# Editing a nanobody against a DUF664 domain-containing protein

Our target is a DUF664 domain-containing protein from a Gammaproteobacteria bacterium. The site we are looking at is built from helices and mixes hydrophobic side chains with polar and charged ones. All the structures and effects we discuss come from computation, and none has been measured in the laboratory.

Here is the target: MSAPPDDLLDQLLDLVDRLRRESADYLANPGDQQLWYNRGYANGMVLALRHLQQHDRLGDRLPDEPGAVDGHVSMPWGKAYRHGETVGRRETFEITGSKSS

And here is the starting nanobody: QVQLVESGGGLVQAGGSLRLSCAASGFTVDTFATAWYRQAPGKEREWVAAIYGGIGIARYADSVKGRFTISRDNAKNTVYLQMNSLKPEDTAVYYCNVEVPGEDWVEENYWGQGTQVTVSA

Backbone model:
């Protein structure tokens, strides 16, 4: 089976929504590295699902603004976001059984 | 510091059950994915199951699907592997594994010491 089940995709999208809701104010909270990790993780999931061409399922769930974290990349919270993004992308490919490009 | 301690291994007859535990410290199991691997003598270490952070989605190797269940207890910071319908080919040292960043958010790989599972015919 090469395509993920619909209920698995629903669970992934529910996780995206929860993490984004919980981390909505991450830019205002640079001391909260876990918050930035969680935000990045959700963004990585969105990027992976876009790569898997799940645009209809994603709907209005756009990636975070390009450059939103550029001014923070050397700071612990910026590194947390980038690490979360890497892990979220990778784990979404693993969970869906898909190859990354 | 990150530490993983496996327990629950032992000797069991084919068809039996065991529950392995992986007690974690230095990170939280509801944030970072935790995996079980196993290694039989003379063989490469193989992935068995993973439970992913957040929603707790589980994935399994084909050889164990339907027989093994990975779960976690966030309050105890522990991951479990319930192994049912055990077969002699399940005989191996079982390891838990996590990839968590250090303080600089550079990914580091951590393994427990392993716990021996022996399934007799």
């Amino acid at each position: 089976m090469s395509a993920p089940p619909d209920d698995l995709l629903d669970q992934l999208l529910d996780l995206v929504d929860r993490l984004r809701r919980e981390s909505a104010d991450y830019l205002a909270n640079p001391g909260d590295q876990q918050l930035w990790y969680n935000r990045g993780y959700a963004n990585g999931m969105v990027l992976a699902l876009r790569h898997l061409q799940q645009h209809d399922r994603l709907g209005d769930r756009l990636p975070d603004e390009p450059g939103a974290v550029d001014g923070h990349v050397s700071m612990p919270w910026g590194k947390a976001y980038r690490h979360g993004e890497t892990v979220g992308r990778r784990e979404t490919f693993e969970i869906t059984g898909s190859k990354s490009s | 510091q990150v530490q993983l301690v496996e327990s629950g291994g032992g000797l069991v007859q084919a068809g039996g059950s065991l529950r392995l535990s992986c007690a974690a410290s230095g990170f939280t199991v509801d944030t970072f994915a935790t995996a079980w691997y196993r290694q039989a003598p003379g063989k490469e270490r193989e992935w068995v199951a993973a439970i992913y952070g957040g929603i707790g989605i589980a994935r399994y190797a084909d050889s164990v699907k339907g027989r093994f269940t990975i779960s976690r207890d966030n309050a105890k910071n522990t991951v479990y592997l319930q192994m049912n319908s055990l077969k002699p080919e399940d005989t191996a040292v079982y390891y838990c594994n996590v990839e968590v960043p250090g303080e600089d958010w550079v990914e580091e790989n951590y393994w427990g010491q392993g716990t021996q599972v022996t399934v007799s015919a």

We number each chain sequentially, without an antibody numbering scheme. At the start, the binder's CDR1 loop rests on target Y37. CDR2 meets target L8, Q11, E91, E94 and I95, while CDR3 reaches from target Q33 and Y37 across to H83 and R90. We compare each variant with the baseline, meaning the best design so far.

## E107D

We begin in CDR3, where binder E107 lies against target H83 and forms a salt bridge with target R90. Aspartate keeps the charge on a shorter side chain.

Predicted affinity increases, and E107D enters the baseline. D107 preserves those contacts and adds a hydrogen bond to H83, although binder W105 loses its hydrogen bond to the backbone of target P76. The shorter reach probably places the carboxylate better between H83 and R90.

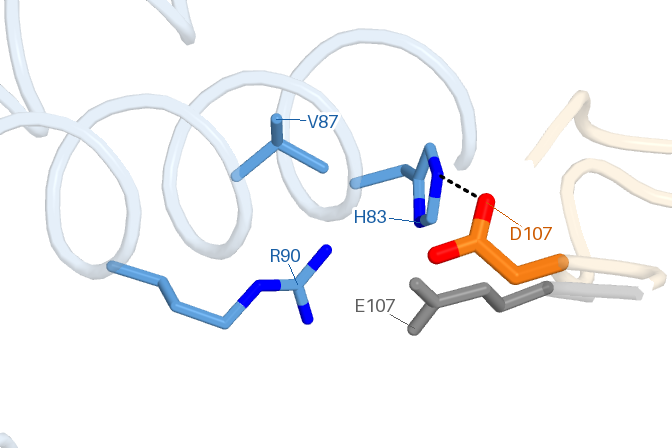
E107D is shown with the old side chain in gray, the new one in orange, and target H83, V87 and R90 in blue. Throughout, dashed lines are the polar contacts of just the one model drawn; the discussion ignores those that don't recur across predictions.

## Y52K/G53T/D104Q

Binder Y52 lies across target E91, E94 and I95 and hydrogen-bonds to E94. Binder G53 has no lasting partner, and binder D104 forms a salt bridge with target K79.

Together, these edits are predicted to diminish binding greatly. The nanobody cannot be placed reliably, so we have no new contacts to read. Losing the ring, stiffening the loop or removing the charge could each contribute.

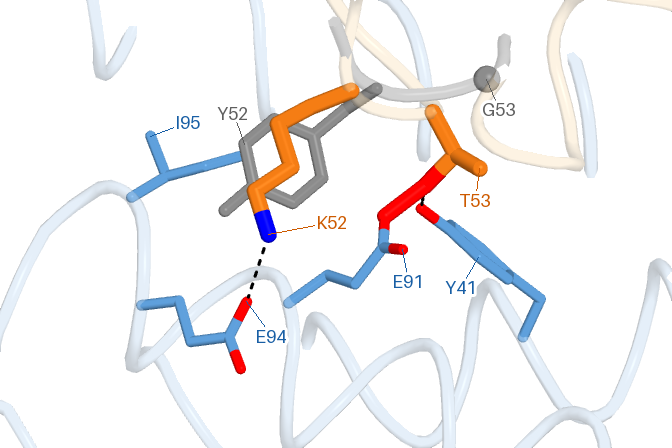
Y52K and G53T appear with target Y41, E91, E94 and I95.

## I57L/P101N/W105Y

Here, binder I57 touches target I95, and binder P101 touches target H83. Binder W105 sits among target Q33, Y37, K79, A80 and H83, hydrogen-bonding to Q33 and, through its own backbone, to H83.

Predicted affinity decreases sharply, and the baseline stands. Again, no dependable binding arrangement emerges. Shrinking the well-connected tryptophan is a plausible cause, but we cannot separate it from the other edits.

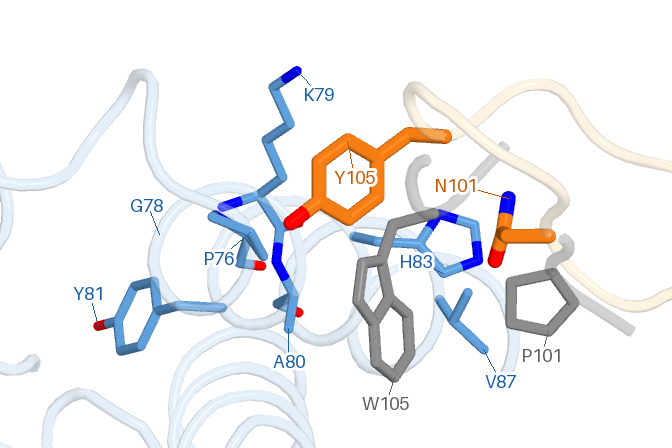
W105Y and P101N are laid onto the earlier design's pose, near target P76, K79, A80 and H83.

## Y52M

Now binder Y52 changes alone. The ring that covers target E91, E94 and I95 gives way to a flexible methionine with no hydroxyl.

The result is a large decrease in predicted affinity, with no trustworthy model of the complex. At this stage, CDR2 may depend on the tyrosine's packing and its hydrogen bond to E94 to stay in position.

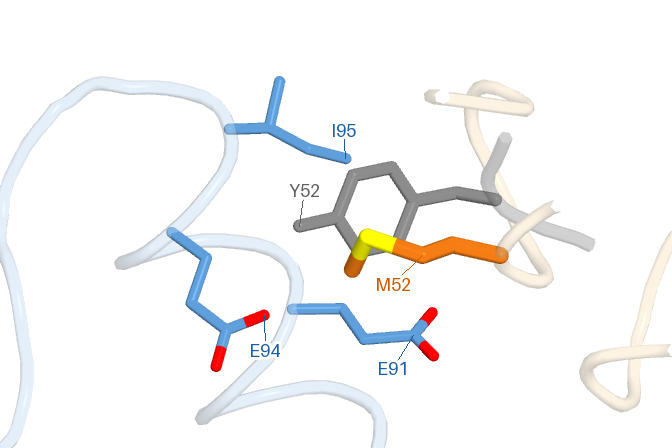
Y52M is drawn beside target E91, E94 and I95.

## Y52W

Tryptophan keeps binder position 52 aromatic, offering a larger ring system where tyrosine meets target E91, E94 and I95.

This too is predicted to diminish binding severely, and the nanobody's placement is uncertain. An aromatic ring alone is apparently not enough. The added bulk or the missing hydroxyl could be responsible.

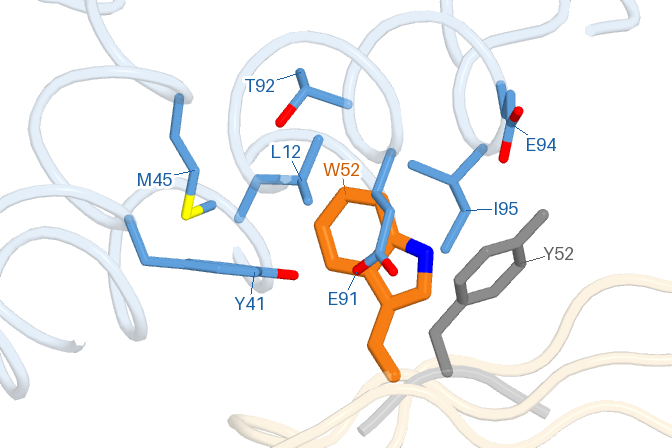
Y52W is shown with nearby target residues, including Y41, E91, E94 and I95.

## Y52S/W105F/D107E

This variant shrinks binder Y52, which faces target E91, E94 and I95, and binder W105, which spans target Q33 to H83. It also returns binder D107, the partner of target H83 and R90, to glutamate.

Predicted affinity falls far below the baseline, and we get no reliable geometry. We have already seen that D107 is favored over glutamate, and the smaller side chains probably give up packing as well, but their shares are unknown.

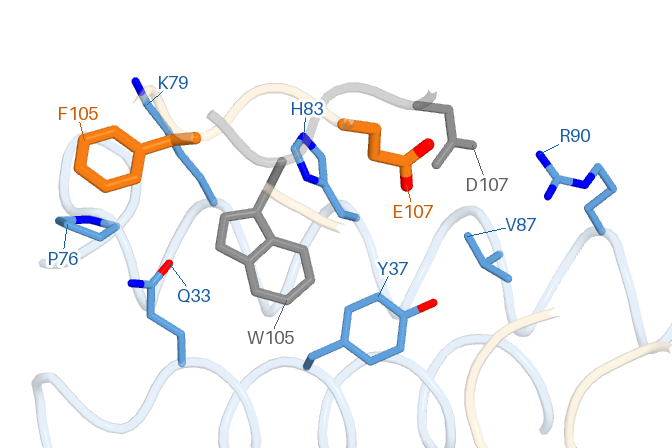
W105F and D107E are seen with target Q33, Y37, K79, H83 and R90.

## G54L

Binder G54, in CDR2, only grazes target R18. Leucine puts a branched hydrophobic side chain where there was none.

Predicted affinity increases greatly, so G54L joins E107D in the baseline. L54 settles against target Y41. Its neighbors gain too: binder I55 now contacts target Y41 and I95, and binder I57 reaches target Q11. A tyrosine ring offers a good surface for leucine, and that contact seems to seat the whole loop more closely.

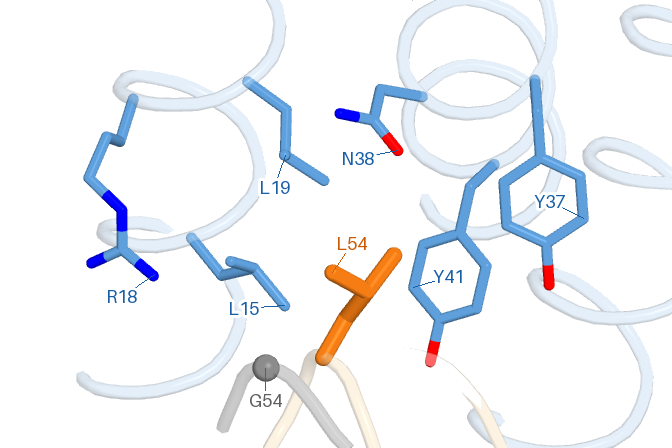
G54L is displayed among target L15, R18, L19, Y37, N38 and Y41.

## Y52M with L54 present

We meet Y52M again, now on the baseline carrying L54. Binder Y52 still touches target E91, E94 and I95 and hydrogen-bonds to E94.

This time predicted affinity is essentially unchanged, and the baseline keeps its tyrosine. M52 contacts E91 and E94 without the hydrogen bond. Binder I55 and I57 give up some packing, but binder T31 and L54 pick up target Y37, and the I55 backbone hydrogen-bonds to target Y41. Notice how much context matters: the foothold around L54 probably makes the tyrosine dispensable.

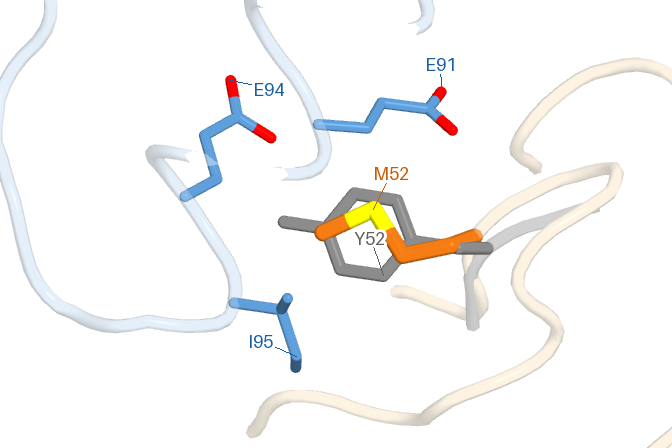
Y52M is pictured against target E91, E94 and I95.

## W105F

Binder W105 touches target Q33, Y37, K79, A80 and H83, with a hydrogen bond to Q33. Phenylalanine is smaller and has no ring NH.

The edit is predicted to diminish binding substantially. F105 contacts only target P76 and K79, and some CDR2 contacts slip as well. This suggests that the position needs the breadth of the indole, its hydrogen bond, or both.

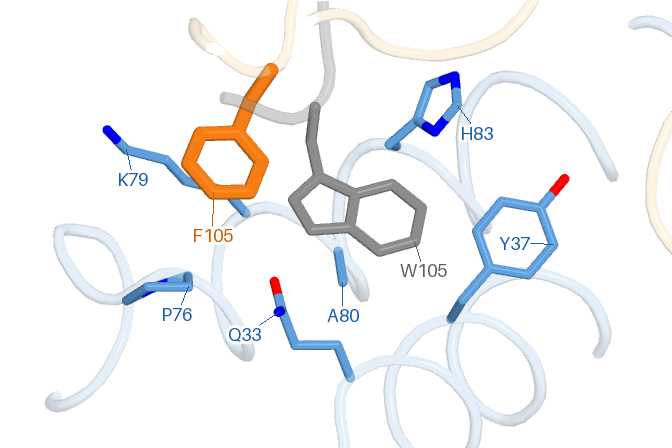
W105F appears amid target Q33, Y37, P76, K79, A80 and H83.

## T31L

Over in CDR1, binder T31 makes only glancing contact with target Q34 and Y37. Leucine is longer and more hydrophobic.

Predicted binding stays about level, and the edit is not carried forward. L31 does rest on Q34, but a nonpolar contact with a polar side chain probably adds little here.

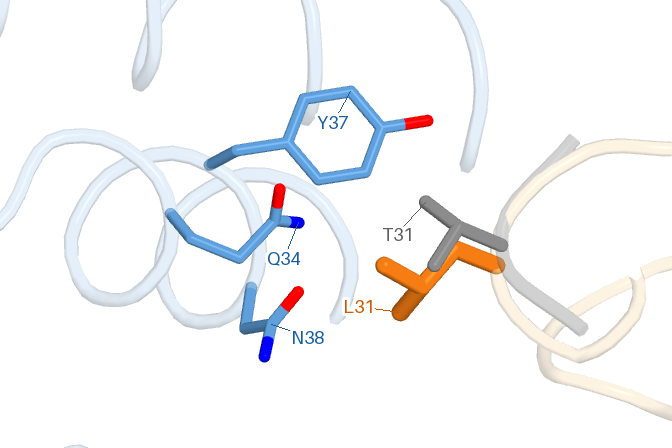
T31L is drawn with target Q34, Y37 and N38.

## Y52M/R59H/E99P

Binder Y52 has its familiar contacts with target E91, E94 and I95. Binder R59 leans on target E94 and hydrogen-bonds to its backbone, while binder E99 just brushes target R90.

The combination is predicted to boost binding, and all three edits enter the baseline. M52 covers E91, E94 and I95, H59 lies against E94 and I95, and P99 has no consistent target contact. The backbone of binder G53 now hydrogen-bonds to E91, and binder L54 extends to target L19 and Y37, though binder I55 leaves I95. CDR2 appears to settle into a better fit. Since Y52M alone is neutral on the same baseline, R59H, E99P or an interplay among the edits presumably supplies the gain.

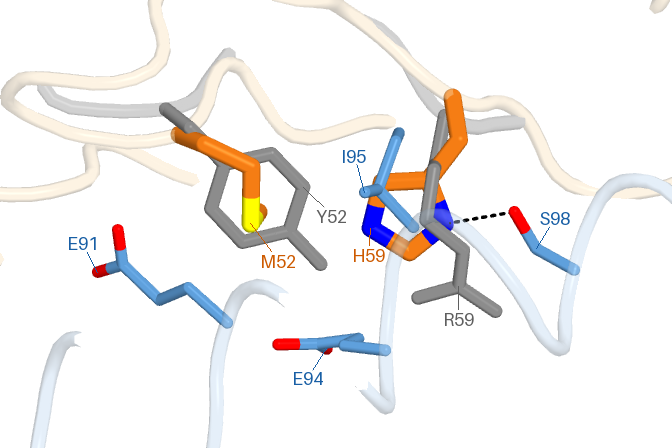
Y52M and R59H are shown next to target E91, E94, I95 and S98.

## A58H

Binder A58 sits at the fringe of target I95, hardly in contact. Histidine replaces its methyl group with a polar ring.

Predicted affinity decreases steeply. H58 is no more engaged than alanine was, while binder M52 loses target E94 and I95. The ring may disturb the neighboring loop, but the contacts do not fully explain so large an effect.

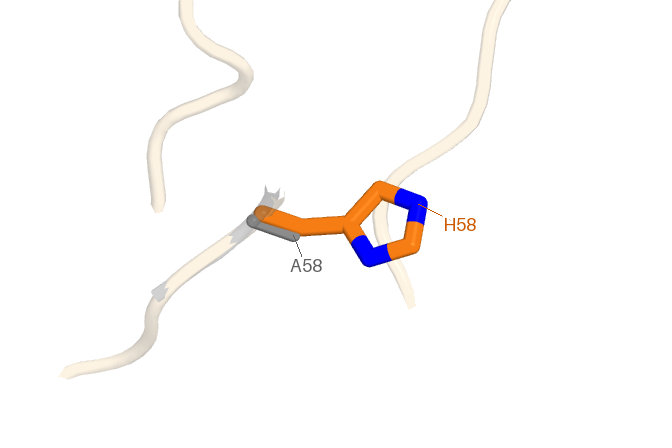
A58H is shown with no target residue close enough to draw.

## I55A

By now binder I55 nestles among target L12, L15, Y41, M45 and E91, and its backbone hydrogen-bonds to Y41. Alanine trims the side chain to a methyl group.

Predicted affinity decreases, so isoleucine stays. A55 merely skims L15 and Y41. Nearby, binder G53 loses its hydrogen bond to E91, and binder L54 loses target L19. We can infer that a hydrophobic pocket is left underfilled and the loop loosens.

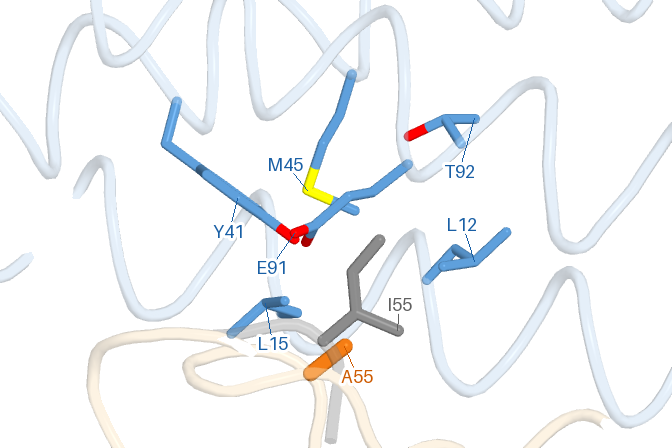
I55A is viewed with target L12, L15, Y41, M45, E91 and T92.

## L54F

Next door, binder L54 contacts target L19, Y37, N38 and Y41, with a backbone hydrogen bond to Y41. Phenylalanine offers a larger, flatter hydrophobic surface.

This edit is predicted to diminish binding. F54 keeps the packing and even adds target L15, but the backbone hydrogen bonds from binder positions 53 to 55 to target E91 and Y41 disappear. The ring probably makes room for itself by displacing the loop.

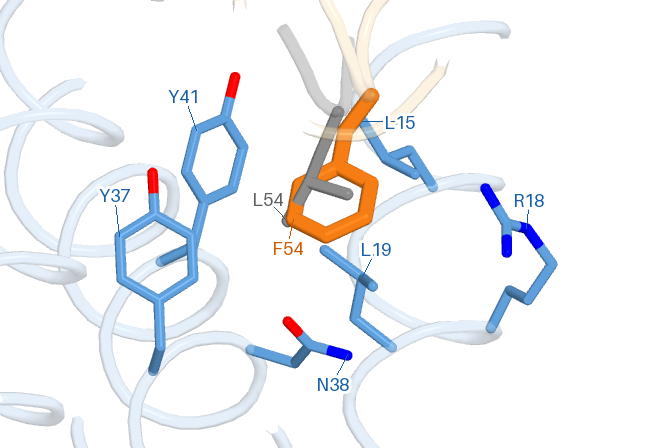
L54F is set beside target L15, R18, L19, Y37, N38 and Y41.

## F32Y/I57Y/D107P

These edits span all three loops. Binder F32 rests on target Y37, binder I57 touches target Q11 and I95, and binder D107 pairs with target H83 and R90.

We see a large decrease in predicted affinity. Y32 adds a hydrogen bond to target Q34, Y57 trades Q11 for target L8, and binder D104 gains a salt bridge with target K79. P107 still touches H83 but loses the hydrogen bond and the R90 salt bridge, and the backbones of binder G53 and L54 lose their hydrogen bonds. Removing the carboxylate is a likely contributor, though this variant does not isolate it.

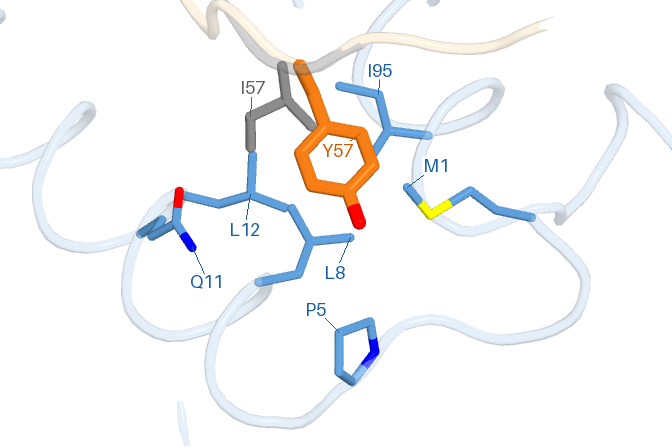
I57Y is shown near target L8, Q11, L12 and I95.

## I55L

Leucine has the same atoms as isoleucine, with the branch one carbon farther out. It replaces binder I55 among target L12, L15, Y41, M45 and E91.

Predicted affinity decreases, and the baseline holds. L55 touches the same residues but lacks the backbone hydrogen bond to Y41. Binder G53 also loses its bond to E91, and binder L54 leaves target L19 and N38. Along with I55A, this suggests that both size and branching help hold the loop in place.

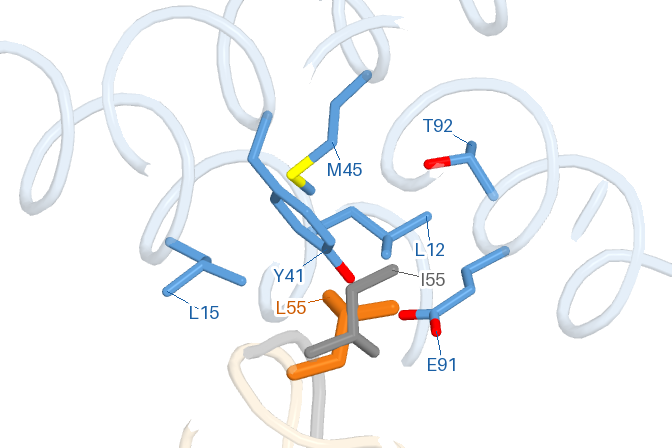
I55L is pictured among target L12, L15, Y41, M45, E91 and T92.

## Y52M/G54L/R59H/E99P/E107D

These edits make up the best design overall. Its modelled interface is confident, and its predicted affinity is far higher than at the start.

Its sequence is: QVQLVESGGGLVQAGGSLRLSCAASGFTVDTFATAWYRQAPGKEREWVAAIMGLIGIAHYADSVKGRFTISRDNAKNTVYLQMNSLKPEDTAVYYCNVPVPGEDWVDENYWGQGTQVTVSA

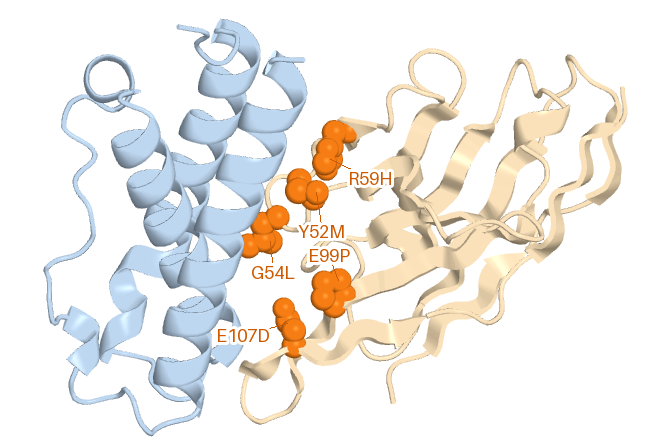
The whole final complex has the target in pale blue, the binder in pale orange, and the side chains that differ from the start as orange spheres.

## What this target wants from a binder

In CDR2, the predictions favor well-fitted aliphatic side chains around target Y41: leucine at binder 54, toward target L19 and Y37, and isoleucine at binder 55, toward target L12, L15 and M45. They favor shapes that leave the loop's backbone hydrogen-bonded to target Y41 and E91. Binder position 52 covers target E91, E94 and I95, preferring tyrosine until L54 is present. After that, methionine is tolerated, and it is favored in combination with H59 and P99.

In CDR3, the predictions favor tryptophan at binder 105, spanning target Q33, Y37 and H83, and aspartate at binder 107, engaging target H83 and R90.

They argue against shrinking binder W105 or I55, moving the branch of I55, enlarging L54 to phenylalanine, or replacing A58 with histidine. At this site, extra contact seems to improve predicted binding only when the surrounding loop keeps its fit.